# Engineering a nanobody against a bacterial antibiotic biosynthesis monooxygenase

Target monooxygenase: MAVRVFIEREIDPGNEIKLHNLLLKLRAKAIQARGYISGQTLRSVDDPNRFLVISTWNSLEEWRNWENDPDRKAIQEEIDKLLRVPSRVSVYVYE

Starting nanobody: EVQLVESGGGLVQPGGSLRLSCAASGFTFSNYAMSWVRQAPGKGLEWIGRISTDGTTYYNPSLKSLVTISRDNSKNTLYLQMNSLRAEDTATYYCARGGSMYFGKVDLNAPGTYWGQGTTVTVSS

Predicted starting complex, target first:
């Protein structure tokens, strides 16, 4: 059953370009992962330091496999250095 | 291997103060933001706050007046100062590197998260 994954990130000011480049690297790996369907990167109109990534995966299992992928972990570790708070993750199934 | 060891917990009276420590090893401590989280008995994990590599702090709004996070990069140590403690602050306290929040709750088992065994604080008369 397909899932939608919402990841919200808040960065320190001045880290926009670094986050952008890390998210591009992350997407480049994700598109090769089993079960990847789509992804979008959005920025809040009200808070320029708040970003939303929405991705769609063919199953929860395939999202969890990607979440545990060593390449993803390495890139997420660098993203984490830019954040004010831990990433906020929400995972939904289609009803 | 990444290791985080919390200490400084114990029994404290209501209104009291306590400082917790987290000793870090196995990584370059100064290059990572660090967090404190806690788990009250029978409850989920609650995020307390985070300190960036440059010392800037961010707190859970409901706890902001009660806690102060600091770090000493020369000692690879993270600190949590707690004041005006209440019975509801009874919990196991963890330091963490990394982590994610799922539906407003911290998940210490999230990929890329490192956390210690915790130190228990009991606030009781």

The target site combines a helical patch (Glu67, Asn68, Lys73, Glu77, Asp80 and Lys81), a loop running from Leu83 to Ser87, the strand from Arg88 to Val91, and a second loop carrying Asp12 and Pro13. The nanobody meets it with its three variable loops, CDR1 to CDR3, and part of its framework. Residues are numbered sequentially along each chain, not by an antibody scheme.

All structures and binding changes here come from computational prediction, not measurement. Each trial edits the best variant so far, called the working design, and is compared with it.

## Trial 1: p.Tyr58Asp and p.Arg97Tyr

In CDR2, Tyr58 hydrogen-bonds to target Asp12 and rests against target Arg84. In CDR3, Arg97 forms a salt bridge with target Glu77. Replacing both is expected to reduce affinity sharply, so the starting sequence remains the working design.

The variant has no reliable modelled pose. Losing either set of contacts could be responsible, and the paired edits cannot be judged separately.

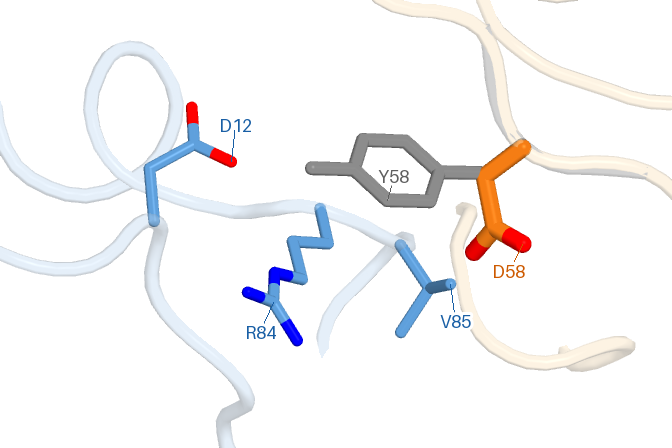
The p.Tyr58Asp edit is overlaid on the earlier pose, with the old side chain gray, the new one orange, and target Asp12, Arg84 and Val85 blue. The close-ups each come from a single predicted structure, whose polar contacts are dashed; only those that persist from model to model count as bonds in the text.

## Trial 2: p.Tyr58Glu

This edit changes only binder Tyr58, the partner of target Asp12 and Arg84. The variant is predicted to bind worse and is set aside.

Its placement on the target is uncertain. Glutamate removes the aromatic ring and would bring a negative charge near target Asp12, and either change could be unfavorable.

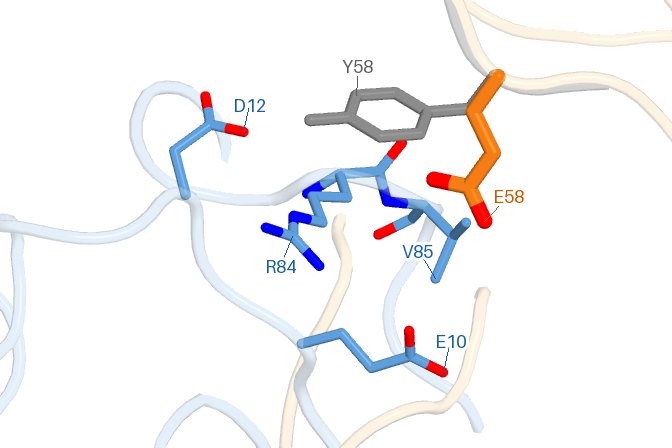
The p.Tyr58Glu edit is overlaid on the earlier pose beside target Glu10, Asp12, Arg84 and Val85.

## Trial 3: p.Asp54Ser

Asp54 lies in CDR2 and makes no consistent contact with the target. The serine variant comes out ahead in the prediction and becomes the working design.

Ser54 has no steady partner either, so direct contacts do not explain the gain. One possibility is that a less negative CDR2 sits more comfortably near target Asp12.

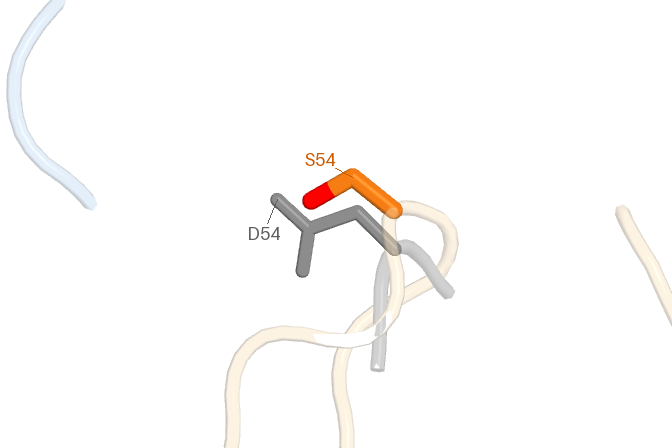
The p.Asp54Ser edit is shown with no target residue close enough to draw.

## Trial 4: p.Asn31Asp and p.Ser100Thr

Asn31 in CDR1 grazes target Lys81, while Ser100 in CDR3 lightly contacts target Pro86, Ser87 and Val89. Together the edits are expected to enhance affinity, and both are carried forward.

Binder Thr100 now packs against target Val89, plausibly through its added methyl group. Binder Asp31 still only grazes Lys81, although their opposite charges may attract. Either edit, or both, could supply the gain.

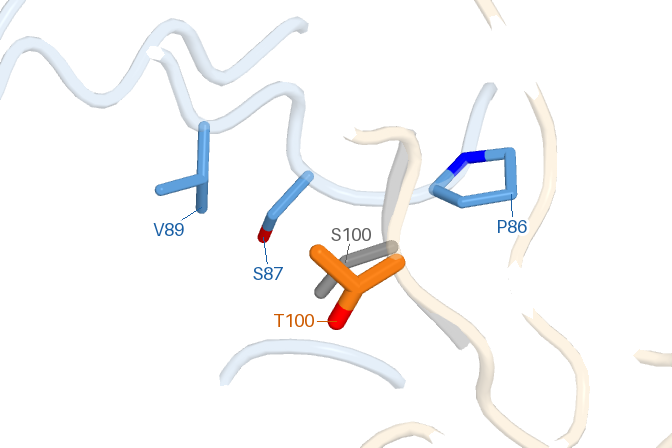
The p.Ser100Thr edit appears with target Pro86, Ser87 and Val89.

## Trial 5: p.Arg50Glu

Arg50 in CDR2 forms a salt bridge with target Asp80. It also hydrogen-bonds to the target backbone at Asp80 and Leu83 and lies against Arg84 and Val85. With glutamate here, the nanobody is predicted to bind far worse, and Arg50 stays.

No dependable pose emerges. Charge reversal probably turns attraction to Asp80 into repulsion, and glutamate cannot donate arginine's hydrogen bonds.

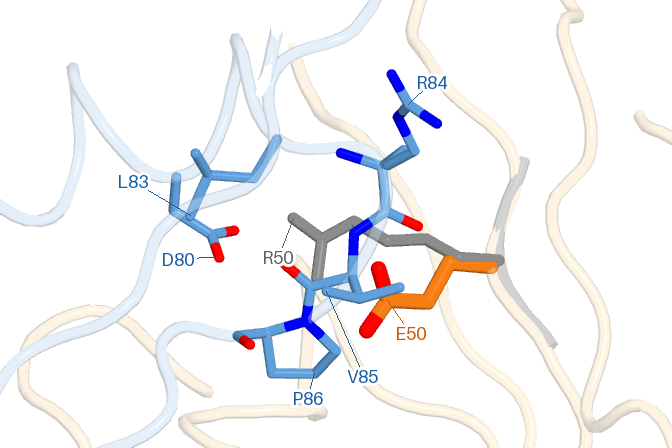
The p.Arg50Glu edit is shown with target Asp80 and Leu83 through Pro86.

## Trial 6: p.Thr56Asn

Thr56, also in CDR2, has no steady partner on the target. The asparagine variant is predicted to bind better and takes over as the working design.

Binder Asn56 hydrogen-bonds to target Asp12, and binder Ser52 gains packing against the same residue. The amide reaches farther than threonine's hydroxyl, which may bring a donor within range.

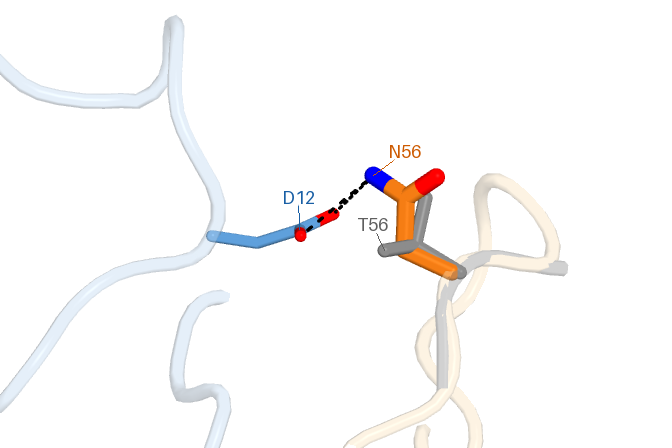
The p.Thr56Asn edit appears beside target Asp12.

## Trial 7: p.Met101Asp

Met101 in CDR3 lays its side chain against target Pro86 and Arg88, while its backbone hydrogen-bonds to that of target Ser87 and Val89. Aspartate comes out far behind in the prediction and is not kept.

The complex cannot be modelled with confidence. A short, charged side chain probably substitutes poorly for methionine's nonpolar packing, even with a target arginine nearby.

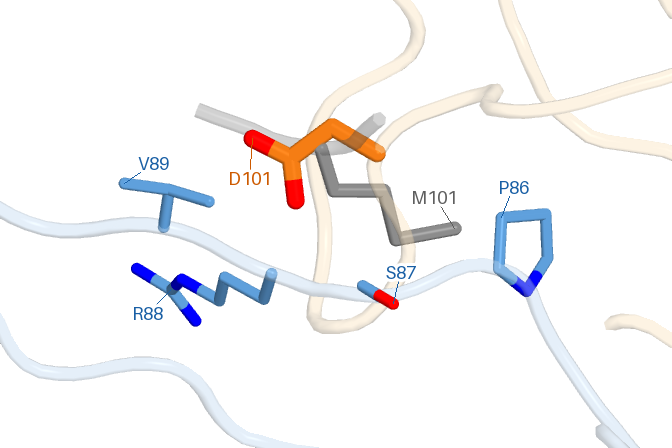
The p.Met101Asp edit is drawn with target Pro86, Ser87, Arg88 and Val89.

## Trial 8: p.Gly99Arg

Gly99 in CDR3 makes only glancing contact with target Asp80, Pro86 and Ser87. Arginine is expected to reduce affinity greatly, leaving the working design unchanged.

There is no trustworthy pose to inspect. A long, charged side chain may fit poorly here, or the loop may need glycine's backbone freedom.

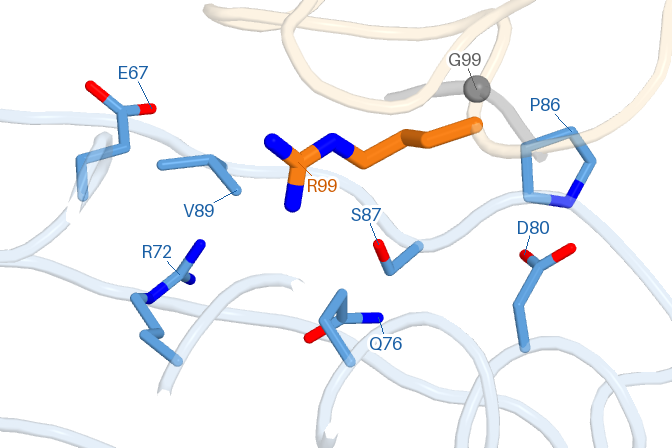
The p.Gly99Arg edit is shown among target residues including Asp80, Pro86 and Ser87.

## Trial 9: p.Gly99Phe

The same binder glycine, at the edge of contact with target Asp80, Pro86 and Ser87, now becomes phenylalanine. This variant is predicted to bind worse, and glycine is retained.

Binder Phe99 packs against target Pro86 and binder Thr100 gains contact with target Ser87, but binder Ser52 loses its packing against target Asp12. The ring may gain local contact at the cost of the wider fit.

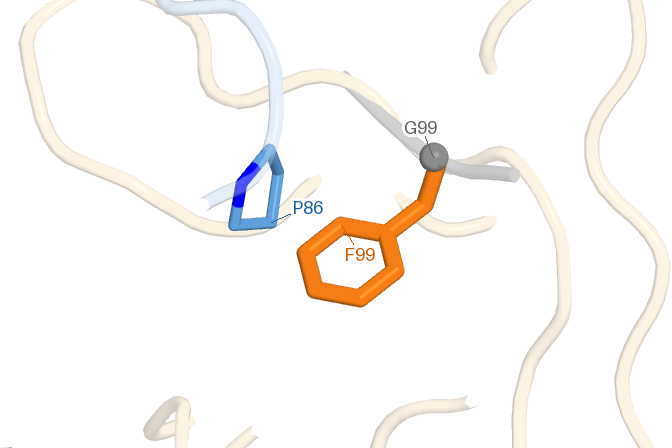
The p.Gly99Phe edit appears next to target Pro86.

## Trial 10: p.Arg50Tyr and p.Pro111Asn

Binder Arg50 bonds to target Asp80 and Leu83 and lies along Arg84 through Pro86. Pro111 in CDR3 rests on target Glu67, Asn68 and Lys73. The double variant falls far behind in the prediction and is dropped.

Its binding geometry is unresolved. Loss of the arginine's polar network is a plausible cause, consistent with trial 5, but replacing the proline may also contribute.

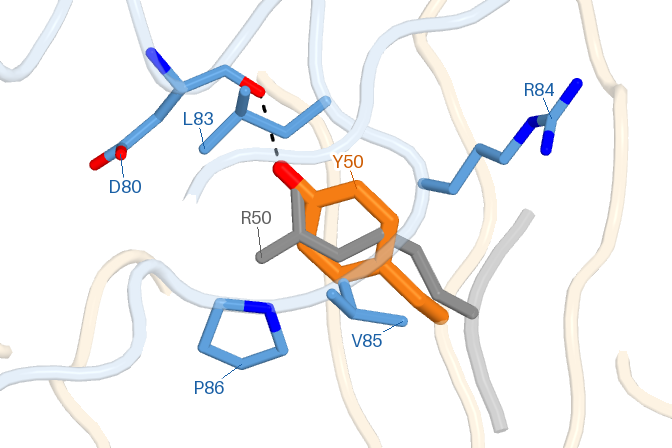
The p.Arg50Tyr edit is drawn with target Asp80 and Leu83 through Pro86.

## Trial 11: p.Gly98Pro

Gly98 in CDR3 just brushes target Asp80. With proline in its place, the nanobody is predicted to bind much worse, so the edit is discarded.

The prediction settles on no clear pose. Proline restricts the backbone, adds bulk and removes the amide hydrogen, any of which could disturb this loop.

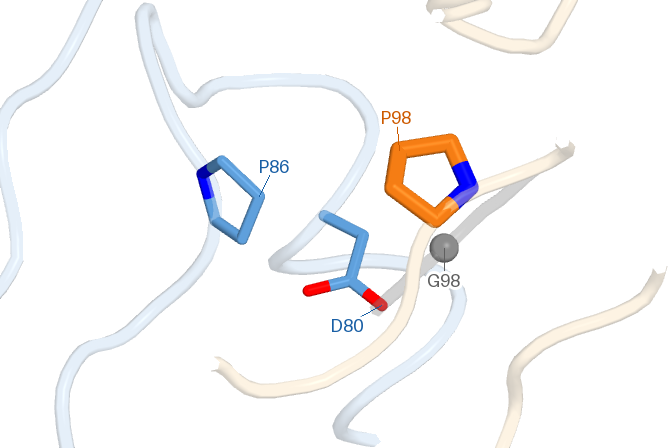
The p.Gly98Pro edit is shown near target Asp80 and Pro86.

## Trial 12: p.Gly98Ala

This edit adds a single methyl group to binder Gly98, again beside target Asp80. It is expected to reduce affinity substantially, and the working design keeps glycine.

Binder Ala98 still brushes Asp80, while binder Ser52 loses its packing against target Asp12. These small changes hardly explain so large an effect. Together with the proline result, it suggests a need for glycine's small size or unusual backbone angles.

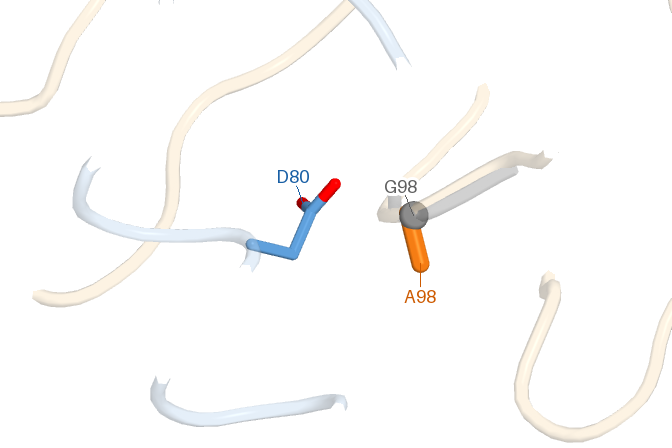
The p.Gly98Ala edit appears with target Asp80.

## Trial 13: p.Met101Val

Binder Met101, which contacts target Pro86 and Arg88 and pairs with the backbone of Ser87 and Val89, becomes valine. The variant comes out behind in the prediction, so methionine stays.

Val101 preserves the backbone bonds and the contact with target Arg88 but no longer packs against Pro86. Nonpolar character alone seems insufficient, and methionine's reach probably matters too.

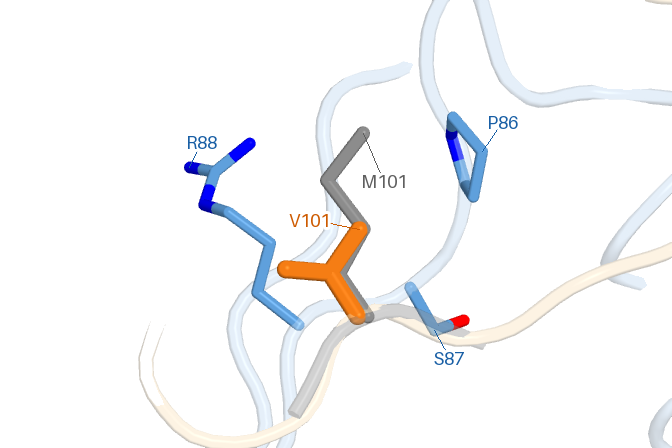
The p.Met101Val edit is drawn beside target Pro86, Ser87 and Arg88.

## Trial 14: p.Ser52Ala

Ser52 in CDR2 both hydrogen-bonds to and rests against target Asp12. Removing its hydroxyl is expected to enhance affinity, and alanine enters the working design.

Binder Ala52 keeps the packing, and binder Ser54 now hydrogen-bonds to Asp12. The carboxylate may be better served by this arrangement of donors, illustrating how a neighbor can replace a lost hydrogen bond.

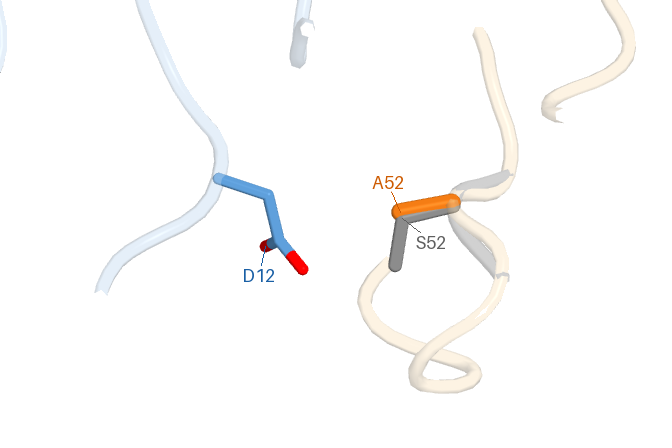
The p.Ser52Ala edit is shown with target Asp12.

## Trial 15: p.Gly99Asp

Binder Gly99, in light contact with target Asp80, Pro86 and Ser87, becomes aspartate. The variant is predicted to bind far worse and is not carried forward.

Asp99 finds no steady partner. Binder Arg50 loses its hydrogen bond to target Leu83 and its packing against Pro86, and binder Gly98 loses a backbone hydrogen bond to target Asp80. Repulsion from Asp80 may contribute, but arginine and phenylalanine also fall behind here, suggesting that side chains fit poorly, especially charged ones.

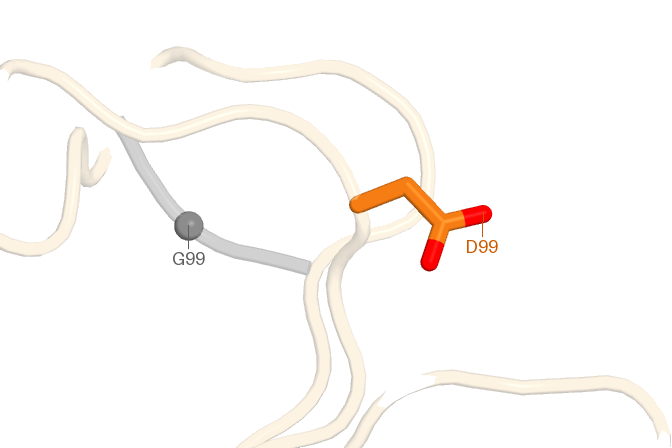
The p.Gly99Asp edit is shown with the old binder overlaid on the new pose and no target residue near enough to draw.

## Trial 16: p.Asp31Ser and p.Pro111His

Binder Asp31 grazes target Lys81, and binder Pro111 sits against target Glu67, Asn68 and Lys73. Changing both is expected to reduce affinity markedly, and neither edit is kept.

Binder Ser31 still grazes Lys81, whereas binder His111 retains only the Lys73 contact. The lost packing makes position 111 the likelier cause, although this trial does not isolate it.

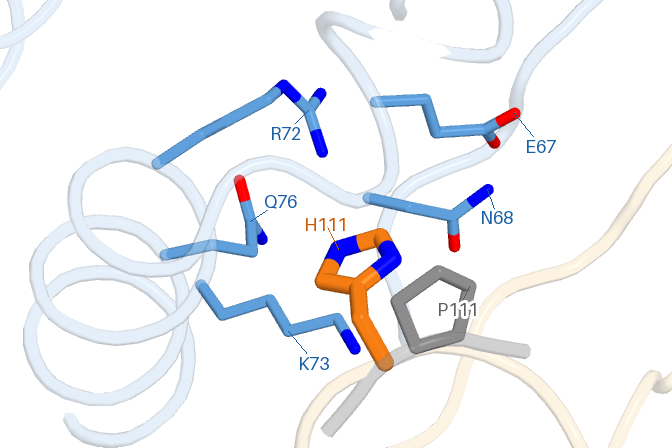
The p.Pro111His edit appears with target Glu67, Asn68, Arg72, Lys73 and Gln76.

## The final design

The best design in the series is that of trial 14, which carries p.Asn31Asp, p.Ser52Ala, p.Asp54Ser, p.Thr56Asn and p.Ser100Thr. It is predicted to bind far better than the starting nanobody, and its interface is modelled with confidence.

Final nanobody: EVQLVESGGGLVQPGGSLRLSCAASGFTFSDYAMSWVRQAPGKGLEWIGRIATSGNTYYNPSLKSLVTISRDNSKNTLYLQMNSLRAEDTATYYCARGGTMYFGKVDLNAPGTYWGQGTTVTVSS

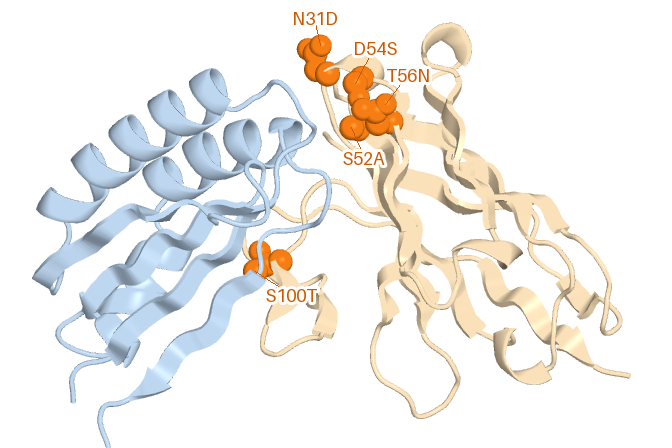
The whole final complex shows the target in pale blue and the binder in pale orange, with side chains that differ from the start as orange spheres.

## What the target wants from a binder

Around target Asp12, the predictions favor neutral hydrogen-bond donors at binder Ser54, Asn56 and Tyr58, with a small alanine at 52. Against the acidic helical patch they favor binder Arg50, which engages target Asp80 and the adjoining loop. Binder Arg97 and Tyr32 meet target Glu77, though neither is tested alone.

Along the target's loop and strand, the modelled interface combines backbone pairing with packing. A long, nonpolar Met101 is preferred in the binder, accompanied by Trp47, Thr100, Tyr102 and Phe103, while binder Pro111 covers target Glu67, Asn68 and Lys73.

The predictions argue against acidic residues at binder positions 50, 54, 58 and 101, and against shortening Met101. They also favor leaving Gly98 and Gly99 alone: both touch the target only lightly, yet every replacement tried is expected to reduce affinity.